# Fitting a minibinder to a Roadblock/LAMTOR2 domain

How does a small protein cover an oily surface that has acidic side chains right beside it? Burying leucines and phenylalanines is favorable, but taking water away from an aspartate is costly unless a polar partner steps in. That was the problem at this site on a Roadblock/LAMTOR2 domain-containing protein from Thermoprotei.

The target sequence: MIQDKLYLNTWYRLYIPGDYVSEKATNVQVILDELRKINPDIEACSLISADGLPIVSVIPSGTDENKIAAMAAAIESVSERVINELQRGDLKQVYIEGTKGGVIVVNMGLDTALVVIMKPKAKLGLVLLDVRETIKKLLRLEFFSQST

The starting minibinder, 66 residues long: SKRPTREEKIRSLKRLMLILLVGQSNREQRIRYVESQLREVEEDPDNDEEVKALIEEVREILKAFQ

Backbone model:
């Protein structure tokens, strides 16, 4: 019999210890792992909070996920101010191009962002296509849905 | 305005749930972050019943992680 106050209308499956919480965490990890496998020009990707906290990262060994999240959040914050001050509406995404690759930061719901680090020879158009498909998968998860 | 809107508070509280339930980074860091952010929202005297219910939900999730 299910009668625990940890079972909430929208979140009850997330509270069931071990099984359900582990399944949802696995789904985000799997989706990000798939992005890396499908597009070998992606070096790293991370789901972060807008305040610079990493949530789930798929990054090379020895890479500092906290540093990536903090820098991406700062970039997003400054970019949001630029778009607002210039009256360009709401920030959608940021692309930073370096001589050894680029970085994409894409806004997601719940004040989160997806950060994608690209290898030097990555083709931006192809990366963006795969990133947008990945975002669609993430947005279908119950965390991002607007279910009642 | 200086204070977050109702919608901003709801969005923030749902983000805290995501961080707790889905996050795979440093567990202690996530807990400390969520506690700090939750405290800020709790201090707003103008919270309505929906926001208060979400605050309680985050608190219950935190207890399950302790």
């Amino acid at each position: 019999m299910i009668q625990d106050k940890l079972y909430l209308n929208t979140w009850y499956r997330l509270y069931i210890p071990g099984d359900y919480v582990s399944e949802k965490a696995t789904n985000v990890q799997v989706i990000l792992d798939e992005l890396r496998k499908i597009n070998p020009d992606i070096e790293a990707c991370s789901l972060i909070s807008a305040d610079g906290l990493p949530i789930v990262s798929v990054i090379p060994s020895g890479t500092d996920e906290n540093k990536i999240a903090a820098m991406a959040a700062a970039i997003e914050s400054v970019s949001e101010r630029v778009i607002n001050e210039l009256q360009r509406g709401d920030l959608k995404q940021v692309y930073i191009e370096g001589t050894k690759g680029g970085v994409i930061v894409v806004n997601m719901g719940l004040d989160t962002a997806l950060v994608v680090i690209m290898k030097p020879k990555a083709k931006l158009g192809l990366v963006l296509l795969d990133v947008r498909e990945t975002i669609k998968k993430l947005l279908r998860l119950e965390f991002f849905s607007q279910s009642t | 305005s200086k204070r977050p809107t109702r919608e901003e508070k709801i969005r923030s509280l749902k983000r805290l749930m995501l961080i707790l339930l889905v996050g795979q980074s440093n567990r202690e860091q996530r807990i400390r972050y969520v506690e700090s952010q939750l405290r800020e929202v709790e201090e707003d005297p103008d919270n309505d019943e929906e926001v208060k219910a979400l605050i309680e939900e985050v608190r219950e999730i935190l207890k399950a992680f302790q």

Nothing here was measured; every structure and every effect on binding was predicted.

The binder's first helix lay against target residues including L110, F143 and F144. The following loop met the target strand at I55, and the second helix reached target D51 and L53. Each candidate carried replacements made in the best binder so far, which I'll call the working design.

## The first helix and outlying positions

The first candidate, V22A, roughly matched the working design in predicted binding. Binder V22 had rested against target V28 and F143, whereas alanine only grazed its surroundings. Nearby, binder S25 traded a hydrogen bond to the backbone of target P54 for one to E65. The valine's extra bulk seemed dispensable, but the starting design stayed in place.

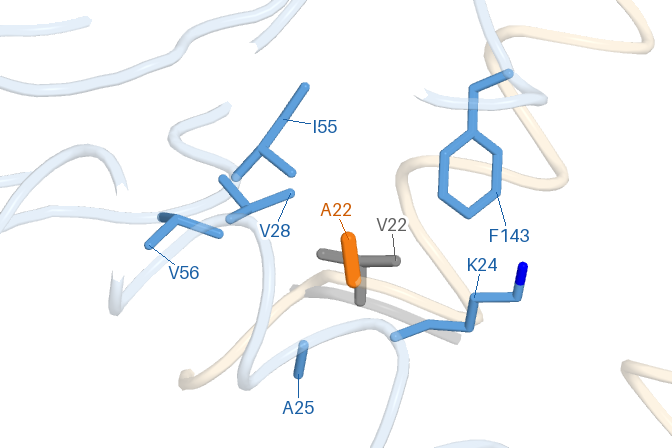
Binder V22A is shown near target V28, I55 and F143, with the old side chain gray, the new one orange and target residues blue. Throughout, dashed lines are the polar contacts of just the one model drawn; the text follows the consensus of the predictions, so the two can differ.

In mutant P4M/A64P, predicted target binding was enhanced. Neither position held a steady contact before or after. Elsewhere, binder Q24 settled against target A25, binder S25 gained a backbone hydrogen bond with target I55, and binder Q29 bonded to target N66, while binder R15 lost its salt bridge to target D51. The benefit was presumably indirect and could not be assigned to either replacement. Both were carried forward.

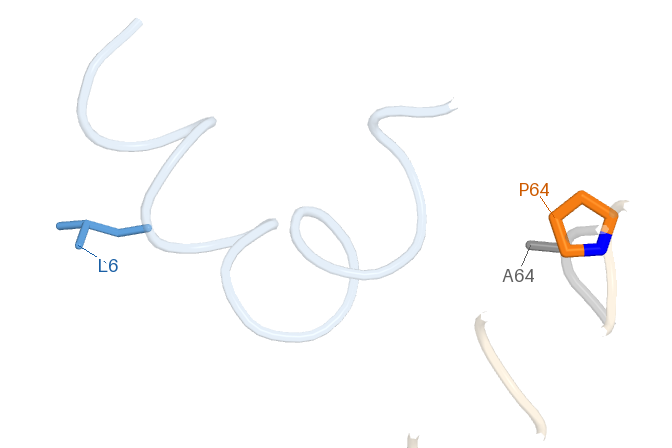
Binder A64P is shown with target L6.

## The second helix and target D51

For Y33W/E57M, the prediction was weakened binding relative to the working design. Binder Y33 had lain against target D51 and L53 and hydrogen-bonded to the aspartate, while binder E57 had no steady partner. The candidate could not be placed reliably and was dropped. Tryptophan lacks tyrosine's hydroxyl, which offered one possible explanation.

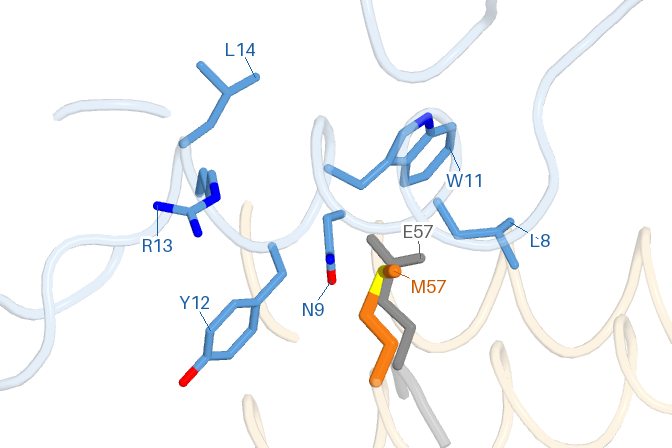
Binder E57M is shown with target residues including W11, Y12 and R13.

Y33M on its own was predicted to underperform the working design. Again no dependable pose emerged, but this time the position was isolated. Methionine can offer a leucine some nonpolar surface, yet cannot donate a hydrogen bond to a carboxylate. The tyrosine, which was retained, probably suited target L53 and D51 by doing both.

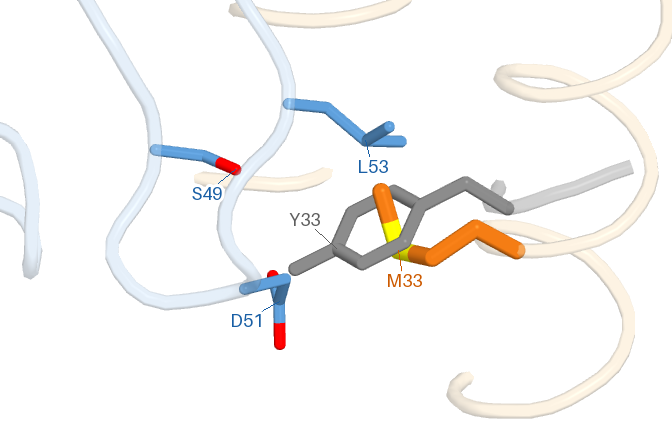
Binder Y33M is shown beside target S49, D51 and L53.

## The arginines and the binder loop

In mutant R11F/Q24S, computed binding was greatly diminished. Binder R11 had leaned on target L110 and formed a salt bridge with D111; binder Q24 had touched target A25 and paired with the backbone of I55. The new arrangement was uncertain. Losing the positive charge was a plausible cost, though it could not be separated from the loop replacement. Neither was kept.

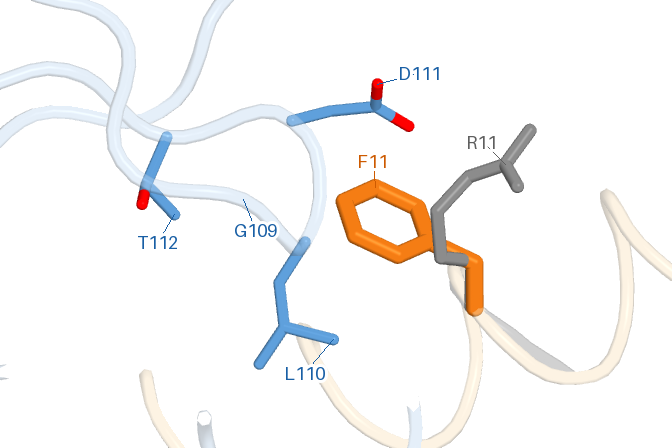
Binder R11F, laid onto the earlier design's pose, is shown near target L110 and D111.

With R15M, modelled binding weakened relative to the working design. Binder R15 had stretched along target L110, D111 and T112, hydrogen-bonding to the L110 backbone and pairing with the charge of D111. The methionine version had no trustworthy pose. Since methionine is also long and flexible, the missing ingredient was probably arginine's charged, hydrogen-bonding tip. R15 stayed.

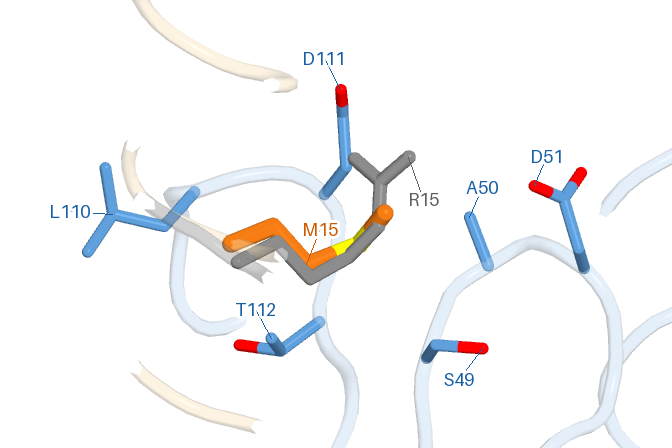
Binder R15M is shown with target D51, L110, D111 and T112.

Q24I/E57D underperformed the working design in the prediction and was set aside. Of these binder positions, only Q24 had engaged the target steadily, at A25 and I55. Isoleucine could in principle keep the backbone hydrogen bond, but with the new pose unresolved, the contacts did not explain the loss.

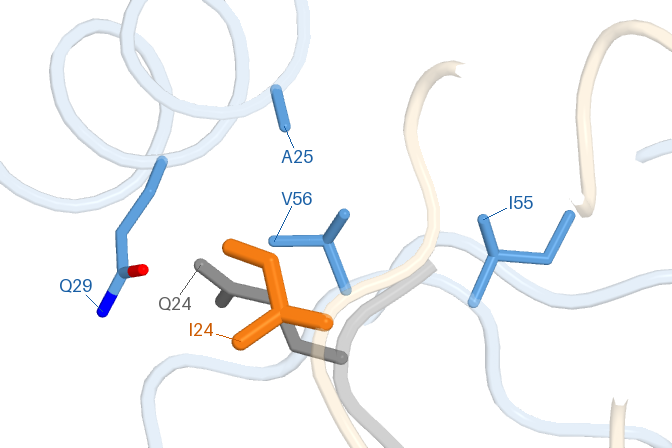
Binder Q24I is shown among target A25, Q29, I55 and V56.

## The nonpolar face of the first helix

Mutant I19W/E57Y showed sharply diminished predicted binding. Binder I19 had nestled against target L53 and I55, whereas E57 had made no lasting contact. The candidate found no convincing placement and was discarded. Tryptophan may have been too large for that space, although the accompanying tyrosine could have contributed.

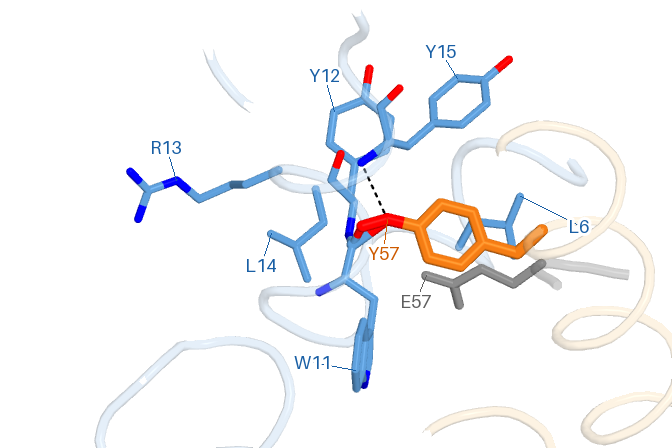
Binder E57Y is shown with target residues including W11, Y12 and Y15.

For M17I/I19R, the call was much weaker predicted binding than the working design's. Binder M17 had no steady contact, so suspicion fell on position 19, where arginine would bring a long, charged side chain against target L53 and I55. Without a reliable pose, that remained an inference. Neither replacement went forward.

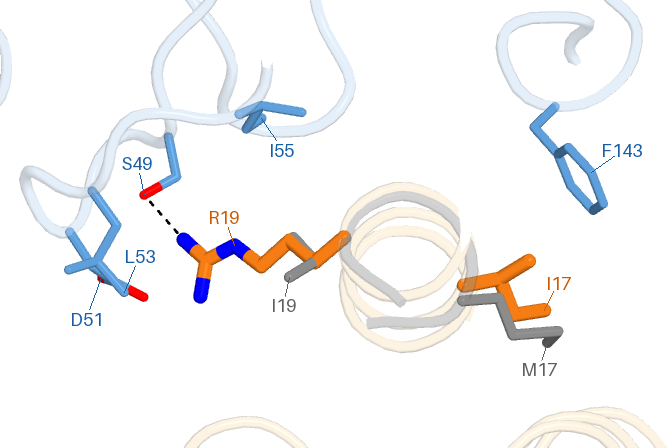
Binder I19R and M17I are shown with target D51, L53, I55 and F143.

L21I/E60K approximately matched the working design in computed binding. Binder L21 had touched target F143; isoleucine kept that contact and added target W11 and Y20. Position 60 remained unengaged, and binder Q29 lost its hydrogen bond to target N66. Broader contact brought no net advantage, and the working design stood.

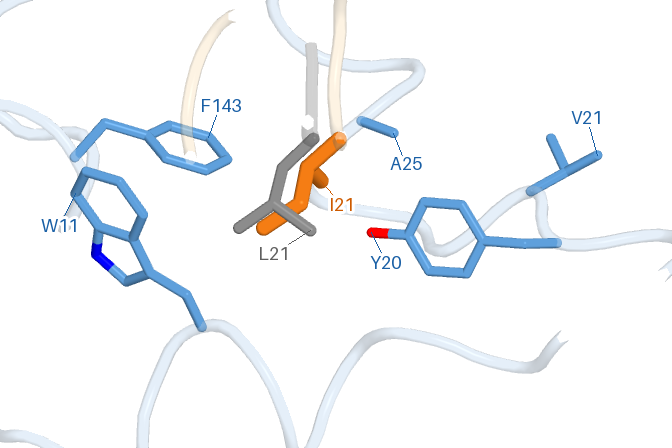
Binder L21I is shown near target W11, Y20 and F143.

In mutant L18D/E57R, expected binding was severely diminished. Binder L18 had sat against target F143 and F144, while E57 had no regular partner. No clear pose emerged, and the pair was rejected. The likelier cause was the aspartate, since phenylalanine rings offer a carboxylate little in exchange for its lost water.

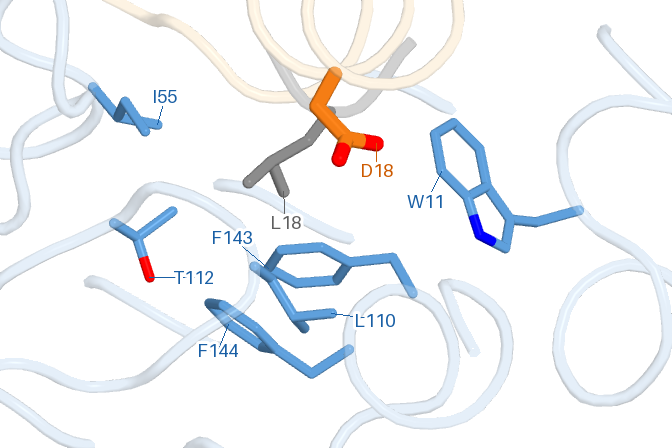
Binder L18D is shown with target L110, F143 and F144.

## The loop along the target strand

With G23V/N26K, predicted binding weakened greatly relative to the working design. Binder G23 had only brushed target I55 and V56, and binder N26 had skimmed target E65. Such light contacts explained little, and the candidate's placement was uncertain. Glycine allows backbone angles that valine resists, so the loop's shape may have suffered. Both original residues stayed.

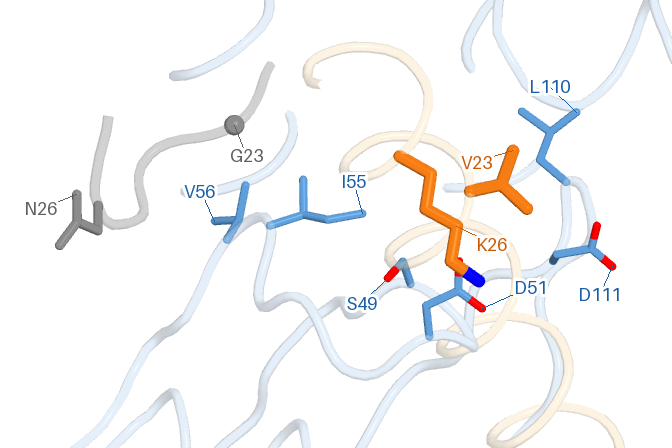
Binder N26K and G23V, laid onto the earlier design's pose, are shown with target residues including D51, I55 and V56.

Q24T was predicted to outperform the working design by a wide margin. Threonine gave up glutamine's contact with target A25, kept the backbone pairing with I55 and added a hydrogen bond to target Q29. The pose shifted, and binder S25 came against target I55 and bonded to E65 in place of the P54 backbone.

Threonine branches close to the backbone as isoleucine does, and carries a hydroxyl as serine does. Perhaps the combination suited this loop, although those other residues had been tried only alongside second replacements. Q24T entered the working design.

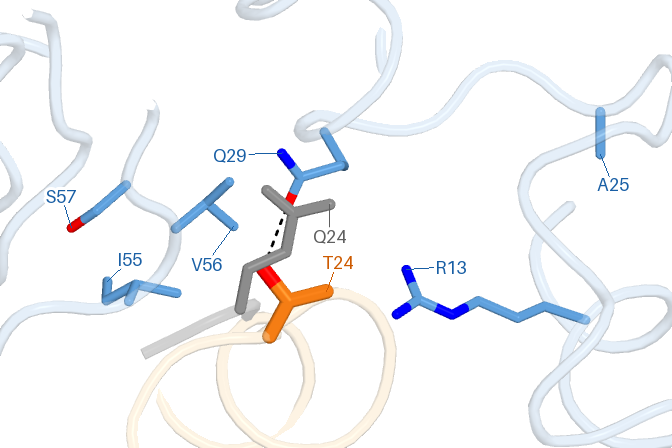
Binder Q24T is shown with target A25, Q29, I55 and V56.

## Around target L53

In mutant R30V/I61W, modelled binding was strongly diminished. Binder R30 had made only glancing contact with target L53, P54 and I55, and binder I61 had no steady contact. The candidate could not be positioned with confidence and was dropped. The contacts left this unexplained, though the binder's own helical packing might have been disturbed.

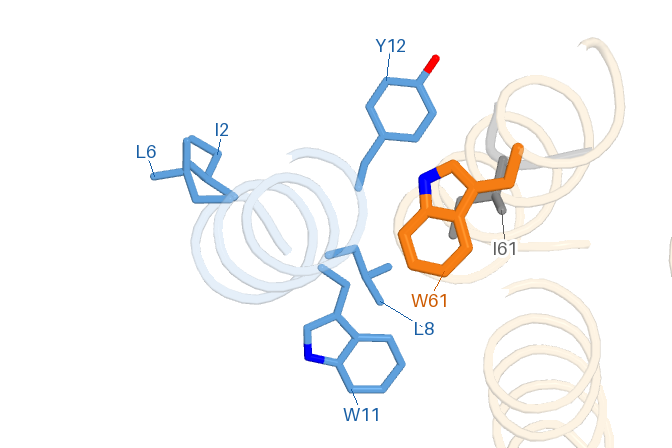
Binder I61W is shown with target residues including L6, L8 and W11.

For I19V/Q37H, the prediction was improved binding relative to the working design. Valine preserved isoleucine's contacts with target L53 and I55, while histidine gave the previously unengaged position 37 a hydrogen bond to target D51. The pose moved, and binder S25 switched back from target E65 to the P54 backbone. The smaller side chain, the new polar contact or both could have helped, and the two were kept together.

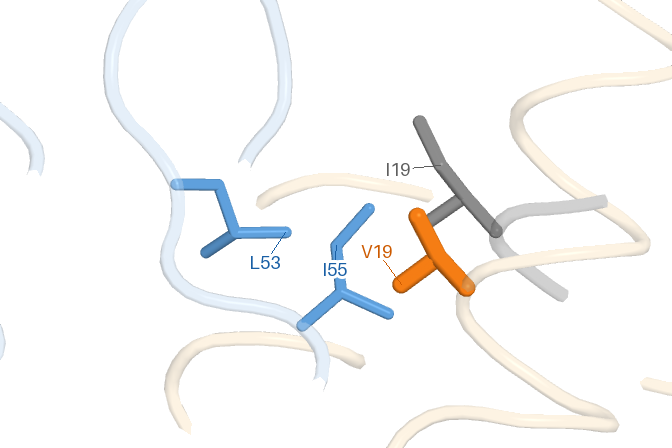
Binder I19V is shown against target L53 and I55.

## Target F143 and the D111 loop

M17K/V22A outperformed the working design in predicted binding. Binder position 17 only grazed target F143, as either methionine or lysine. Alanine at 22 now retained valine's contacts with target V28 and F143, and binder R30 lost contact with target L53. These contacts did not account for the gain. V22A alone had been neutral in the starting design, so the lysine or the intervening changes may have mattered. Both replacements were adopted.

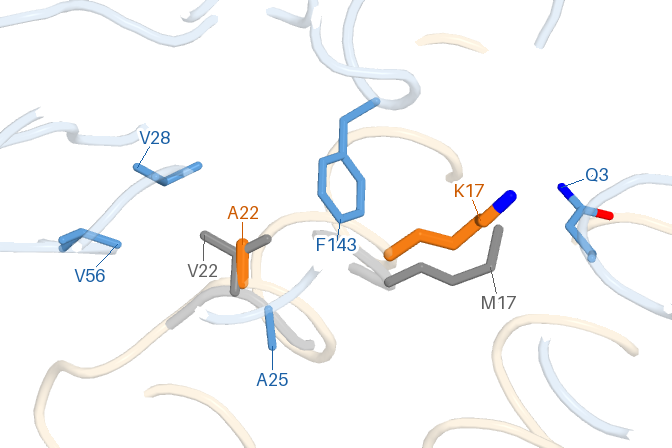
Binder V22A and M17K are shown with target A25, V28 and F143.

In mutant R15L/S25D, computed binding was greatly diminished. Leucine kept only the contact with target T112, losing arginine's bonds to L110 and D111. Binder S25 had hydrogen-bonded to the backbone of target P54 and I55; aspartate instead put a negative charge near target E65.

The pose shifted as well. Binder R11 lost its salt bridge to target D111, binder K14 left target L110, and binder A22 left target V28. New contacts from R11 and K14 to the target's C-terminal end apparently did not compensate. Both replacements looked costly, and neither was kept.

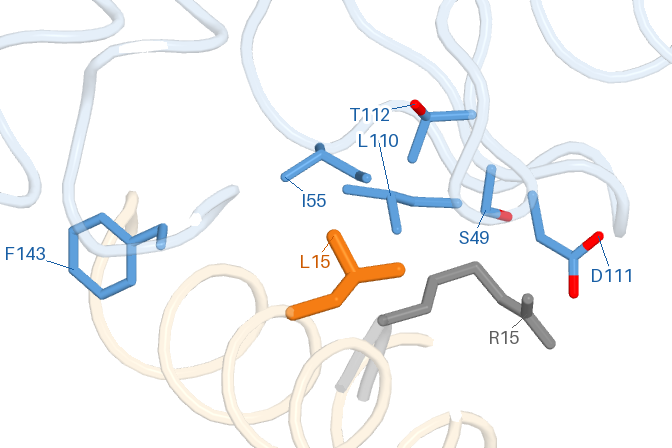
Binder R15L is shown with target L110, D111 and T112.

## The interface as a whole

The best design overall carried P4M/M17K/I19V/V22A/Q24T/Q37H/A64P. Its predicted binding was far better than that of the start, and its interface was modelled with confidence.

Its sequence: SKRMTREEKIRSLKRLKLVLLAGTSNREQRIRYVESHLREVEEDPDNDEEVKALIEEVREILKPFQ

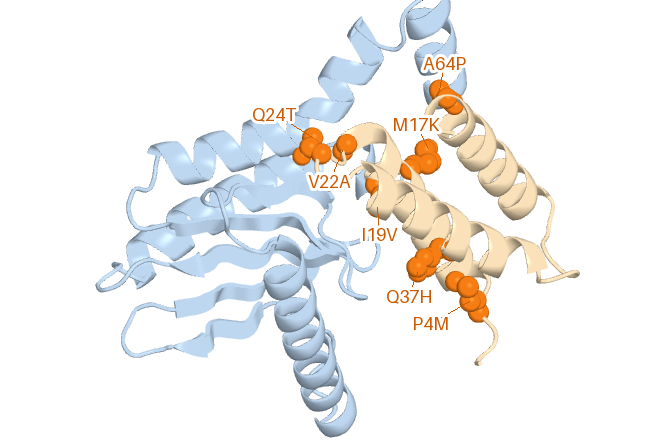
The final complex is shown with the target pale blue, the binder pale orange and side chains that differ from the start as orange spheres.

So what did this target want? The predictions favored modest nonpolar side chains along the binder's first helix: L18 against target F143 and F144, V19 against L53 and I55, L21 against F143, and A22 against V28 and F143. Beside that face, they favored binder arginines at 11 and 15 paired with target D111, with the clearest evidence for R15.

In the binder loop, they favored small hydroxyl-bearing residues, T24 and S25, paired with the backbone of target I55, with T24 also reaching target Q29. On the second helix, they favored hydrogen-bond donors facing target D51: tyrosine at 33 and, less certainly, histidine at 37.

The predictions argued against methionine at binder positions 15 and 33. With the caution that paired replacements require, they also argued against charge at 18 or 19, great bulk at 19, replacing the glycine at 23, and an acid at 25, close to target E65.